# Editing a helical minibinder against an HPt domain

The surface covered by the binder was mostly helical, with charged side chains set around a patch of small and hydrophobic residues. It belonged to an HPt domain-containing protein from Desulfovibrionaceae, and the binder was a 66-residue miniprotein. All structures and binding outcomes here were computed from modelled interfaces, and none was measured.

Target sequence: MEKNMDFIDGSERFDLQSALDRFSGDHELLEEAISIFKEEAVKHLEGIQANMDQNELKIISEKAHTLKGECGAVGAVKAQAISLTVEKSANGGDFVEVQKLFPLLEKEILLAIKLLPEVRKQLNS

Starting binder: PRRFSLAERRRRIDRLLRKIIAEYEALAAEEEEGGGGIEEELDILEEAIRFLIRIAEQLAAEEAAQ

Predicted structure:
């Protein structure tokens, strides 16, 4: 339950120390998880966008649920929080809220894809 | 450049997966005893488990293809 003190310069977006702890301190496994996350996150993000065009809230909720867990596993905590809100809004039938949230989710997912590899390298070994 | 063999990476993922499943089961038992308000943490652990299972399956498939 320890926070990563080396990561505090804007940590509302990322908490990779918690993710590293979840992977038992194994940087190589976390790196592999981040690599797979990048492929999965793009796929699910594209799936949400495509289903907004079709107004398919159940499918959007399912993909947001998966993104939430994937983001949590690798420490993308802001993307995780937005994914949760998208999931709940879609479950509640609030398509307008889903539309407003999508650009925010997209931004945070793309930032995670870009920045997680660098943030991982900065963690204490 | 490789750091660990595919088999070694798969074994590490399997060990981690067992640890996270145990955490999930412990937390789930706590919720059934009336520990409300932790369903979001259970959801996160469940999705992390699914993600790790996918990683393990991918590594196992790569190992079998060698």
């Amino acid at each position: 339950m320890e926070k990563n003190m080396d990561f505090i310069d804007g940590s509302e977006r990322f908490d990779l120390q918690s993710a590293l702890d979840r992977f038992s301190g194994d940087h190589e496994l976390l790196e592999e998880a981040i690599s797979i996350f990048k492929e999965e996150a793009v796929k699910h993000l594209e799936g949400i966008q495509a289903n907004m065009d079709q107004n398919e809230l159940k499918i959007i909720s399912e993909k947001a649920h998966t993104l939430k867990g994937e983001c949590g596993a690798v420490g993308a905590v802001k993307a995780q929080a937005i994914s949760l809100t998208v999931e709940k809004s879609a479950n509640g039938g609030d398509f307008v809220e889903v539309q407003k949230l999508f650009p925010l989710l997209e931004k945070e997912i793309l930032l995670a894809i870009k920045l997680l590899p660098e943030v991982r390298k900065q963690l204490n070994s | 450049p490789r750091r660990f063999s595919l088999a070694e990476r798969r074994r590490r993922i399997d060990r981690l997966l067992r640890k996270i499943i145990a955490e999930y089961e412990a937390l789930a038992a706590e919720e059934e005893e009336g520990g409300g308000g932790i369903e979001e943490e259970l959801d996160i652990l469940e999705e992390a488990i699914r993600f790790l299972i996918r990683i393990a399956e991918q590594l196992a498939a790569e190992e079998a293809a060698q």

## 1. E47N + Q58R

This mutant was predicted to associate with the target far more readily than the starting design, and it became the current lead. The start had no reliable docked position, so there were no old contacts to compare. On the binder's second helix, N47 now lay against target G69 and E70, while R58 rested on target I36 and formed a salt bridge with E39. Removing an acid and adding a base plausibly suited these glutamates, though the edits could not be credited separately.

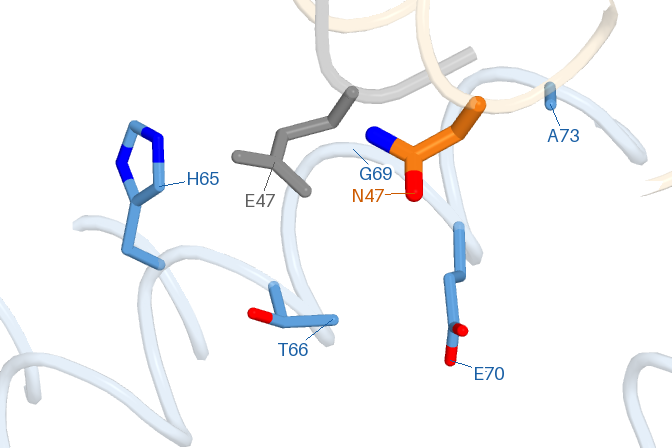
E47N near target T66, G69 and E70, with the old side chain gray, the new one orange and target residues blue. Here and below, any dashes link polar atoms that lie close in one sampled model; only those that persist from model to model count as bonds in the text.

## 2. L45H

In silico, L45H left affinity about where the current lead had it. On the second helix, L45 had only grazed target R22, and histidine made no lasting contact, so there was apparently little to lose.

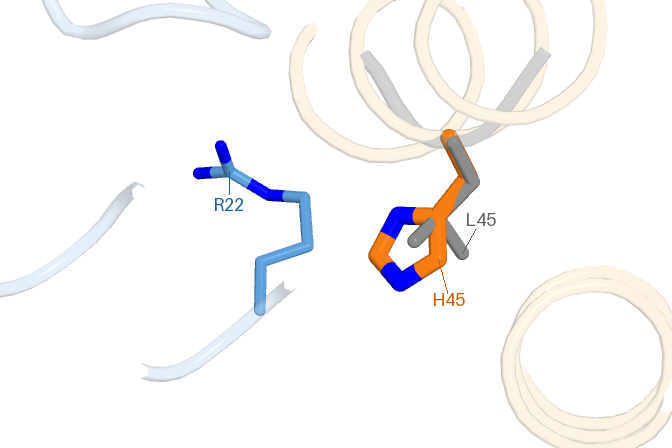
L45H beside target R22.

## 3. I44S

The predicted effect of I44S on binding was neutral. I44 had leaned on target R22 and G72; serine kept G72 and hydrogen-bonded to target Q80. Binder E41 and L45 took up contacts with R22, which may have compensated for the lost hydrophobic bulk.

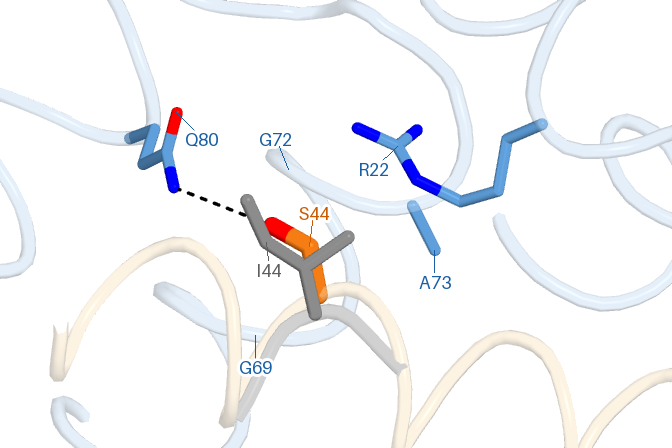
I44S among target R22, G72 and Q80.

## 4. R54H

The R54H mutant's computed affinity was far lower than the current lead's. R54, on the second helix, had lain across target I36 and formed salt bridges with target E39 and E40. The shorter, largely uncharged histidine reached only E40, through packing and a hydrogen bond. Binder I44, N47 and R50 also lost contacts, and new ones from F4 and R58 evidently fell short. Arginine's reach and charge both seemed to matter.

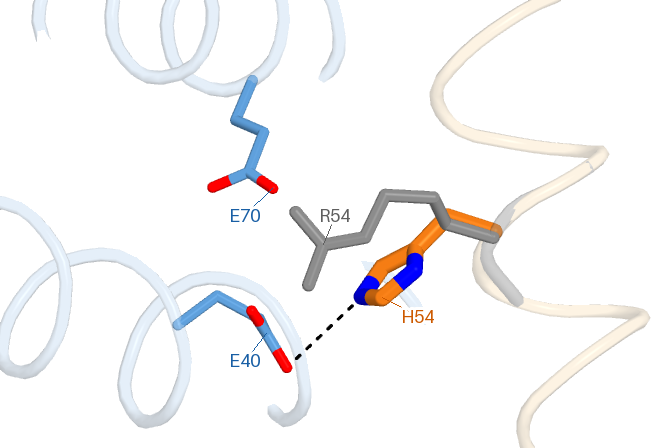
R54H near target E40 and E70, with the old binder laid onto the new pose.

## 5. R12H

With R12H, the binder was predicted to associate about as readily as the current lead. On the first helix, a salt bridge to target D26 became a hydrogen bond to the same residue, suggesting that a polar partner sufficed here.

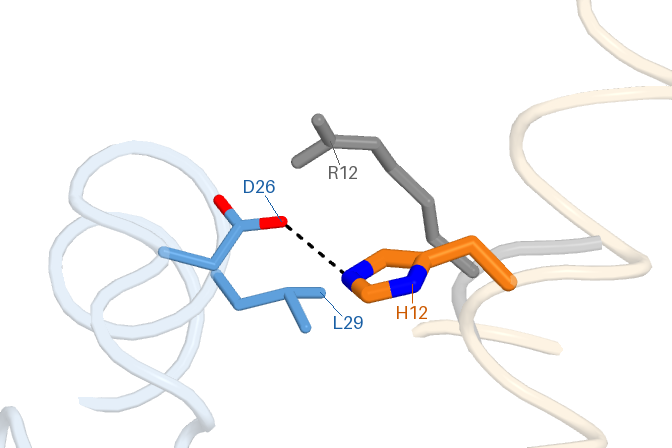
R12H near target D26 and L29.

## 6. E40K + L45F

In the model, E40K + L45F lowered affinity. Binder E40, on the second helix, had hydrogen-bonded to target Q80, which lysine merely brushed, while F45 settled against target R22 more than leucine had. A positive charge near target K68 was a possible cause, but this pair could not assign the loss.

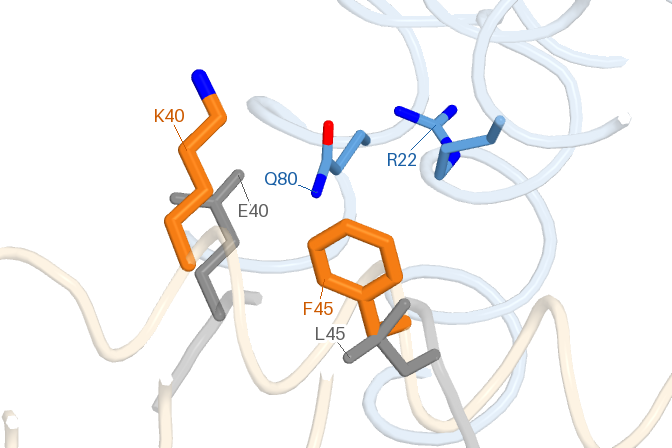
E40K + L45F with target Q80 and R22.

## 7. N47D

The computed effect of N47D was strongly detrimental. Asparagine had contacted target G69 and E70, whereas aspartate kept only G69. Binder I44 came away from target R22 and G72, and binder R50 lost its salt bridge to target E40, although new contacts formed elsewhere. Since the two side chains are nearly the same shape, repulsion from E70 was the likely explanation, consistent with the poor showing of the start, which had glutamate here.

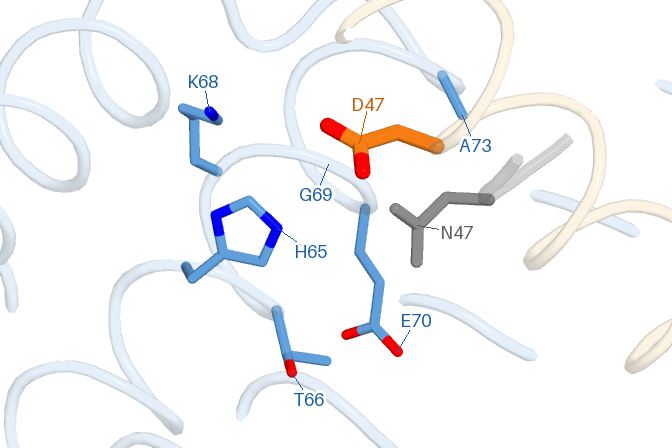
N47D near target K68, G69 and E70.

## 8. R50K

Predicted affinity for the R50K mutant matched that of the current lead. From the second helix, lysine kept arginine's salt bridges to target E40 and E70 and added some packing against E70. Either base apparently served between these acids.

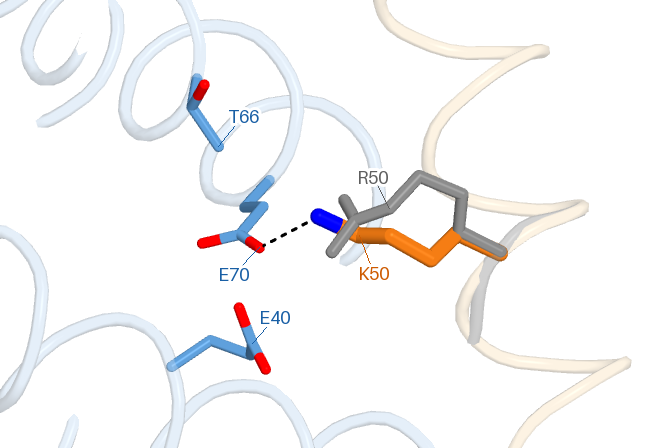
R50K near target E40, T66 and E70.

## 9. I44L

The I44L mutant was expected to associate less readily than the current lead. Leucine met target R22 and G72 just as isoleucine had, so the contacts did not explain the loss. Given that serine was tolerated, an awkward fit of leucine's branched end was one possibility.

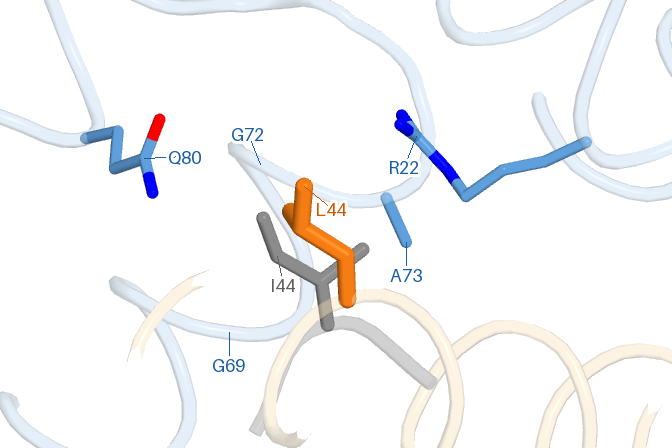
I44L among target R22, G72 and A73.

## 10. K19Q

In silico, K19Q made no real difference to affinity. Lysine and glutamine alike only skimmed target S24 from the first helix, so the charge probably contributed little.

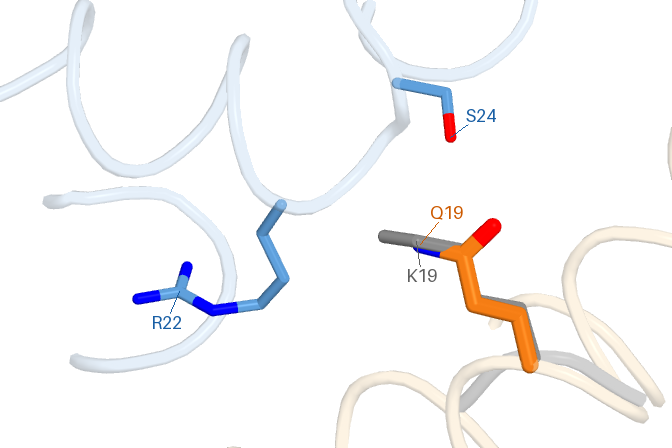
K19Q near target R22 and S24.

## 11. P1Q

The modelled effect of P1Q on binding was neutral. Neither residue, at the binder's N-terminal tip, held any persistent contact with the target.

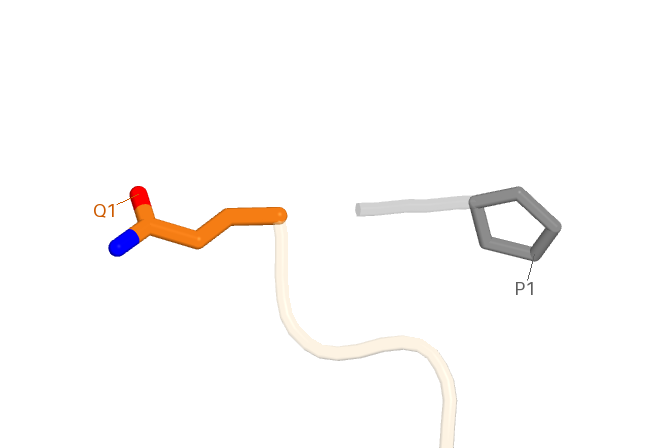
P1Q, with the old binder laid onto the new pose and no target residue close enough to draw.

## 12. E40R

The E40R mutant's predicted affinity was lower than the current lead's. Like lysine before it, arginine gave up the glutamate's hydrogen bond and only just reached target Q80. This time the edit stood alone, supporting the idea that a base was unwelcome here, perhaps because of target K68.

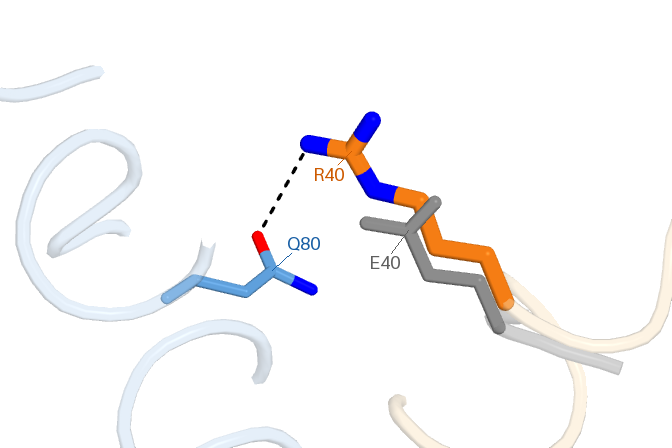
E40R beside target Q80.

## 13. E40D

Carrying E40D, the binder was predicted to associate as readily as the current lead. Aspartate traded the hydrogen bond to target Q80 for a salt bridge with target K68. Taken with the lysine and arginine mutants, this suggested that charge mattered more than length at this position.

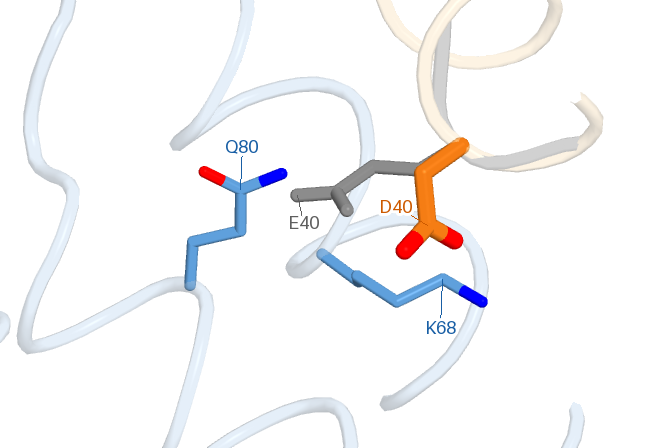
E40D with target K68 and Q80.

## 14. D43E + R58Q

In the model, D43E + R58Q left affinity essentially unchanged. On the second helix, E43 preserved the aspartate's salt bridge to target K68. Q58 stayed on target I36 but lacked the bridge to E39, and binder L45 moved onto target R22. That bridge therefore looked dispensable, at least alongside D43E, hinting that N47 accounted for much of the first mutant's gain.

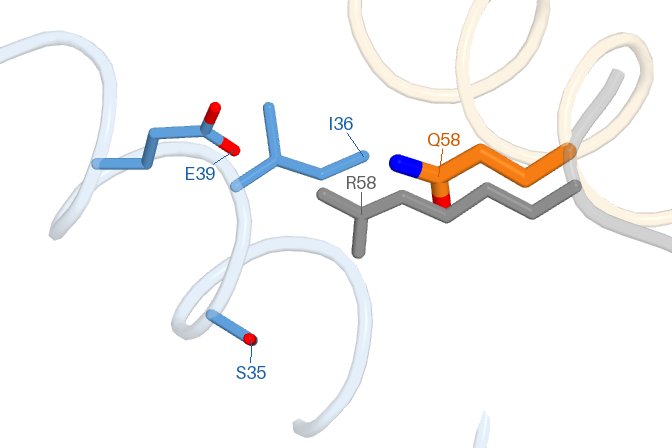
R58Q near target S35, I36 and E39.

## 15. L16A

The predicted effect of L16A on binding was favorable, and this mutant became the current lead. On the first helix, leucine had pressed against target F23, whereas alanine only lightly met target S24 and L29. Binder I20 and L45 gained packing on target R22, and binder F4 on target E28. Meanwhile, binder I13 left target L29 and binder D43 lost its bridge to K68. The smaller side chain may have let the helices settle better, though this exchange of contacts did not establish why.

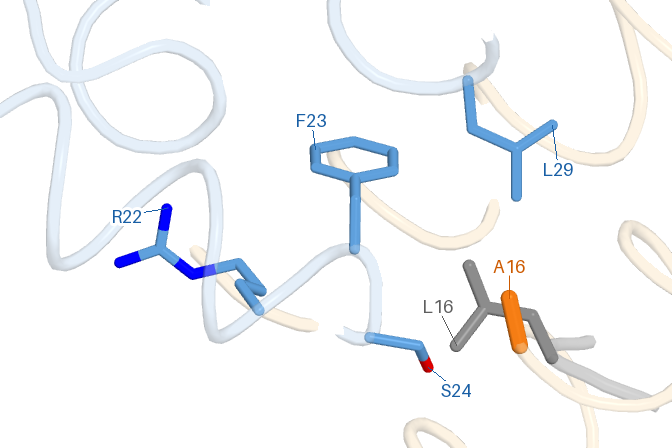
L16A near target F23, S24 and L29.

## 16. F51T + R58I

Computed affinity for F51T + R58I fell far below that of the current lead. From the second helix, F51 had filled a largely hydrophobic patch formed by target A33, I36, F37, E70, A73 and V74; threonine reached only F23 and A33. I58 kept target I36 without the bridge to E39. Binder N47 and A48 also lost packing, while binder R3 gained a salt bridge to target E28. Losing the aromatic ring was the likelier cause, since glutamine had been tolerated at 58, but neither edit was tested alone.

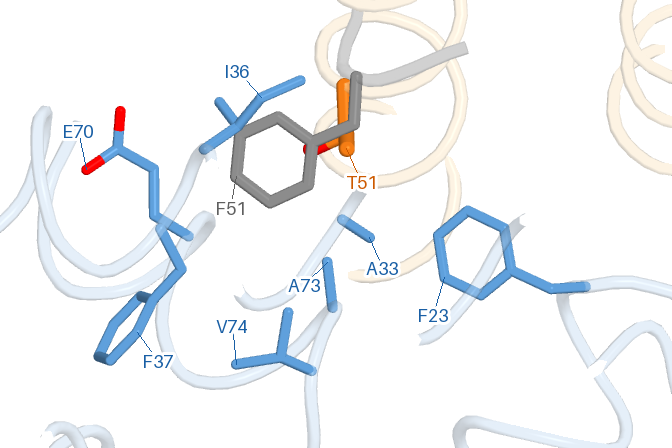
F51T among target A33, I36, F37, A73 and V74.

## What the predictions favored

The best design overall carried L16A + E47N + Q58R. It was predicted to bind far better than the start, with a confidently modelled interface.

Final binder: PRRFSLAERRRRIDRALRKIIAEYEALAAEEEEGGGGIEEELDILENAIRFLIRIAERLAAEEAAQ

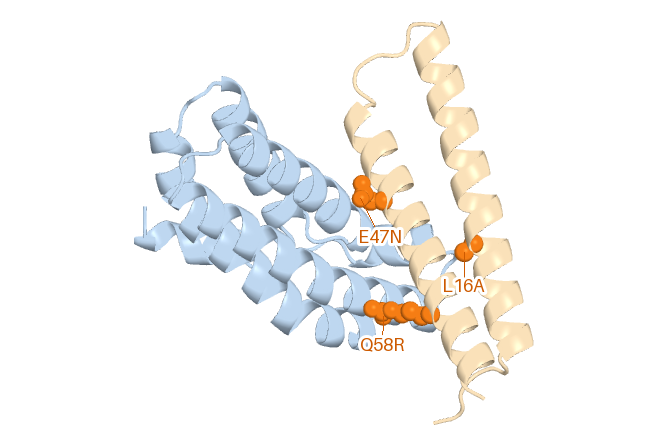
The final complex, with the target pale blue, the binder pale orange and side chains that differ from the start as orange spheres.

The second helix carried most of the interface. The predictions favored a hydrophobic center, with binder F51 in the patch around target I36, F37 and V74, flanked by binder A48, L52 and I55, which were never varied. Along the target's acidic edge, they favored arginine at binder 54, either arginine or lysine at 50, and neutral asparagine at 47 beside target E70. Toward target K68 and Q80, they favored an acid at binder 40.

On the first helix, small alanine was preferred to leucine at 16. Binder 44 accepted isoleucine or serine, and positions 1, 12, 19 and 45 tolerated their single edits. The changes to avoid, on these predictions, were an acid at 47, a base at 40, histidine at 54, leucine at 44 and, probably, a small residue in place of F51.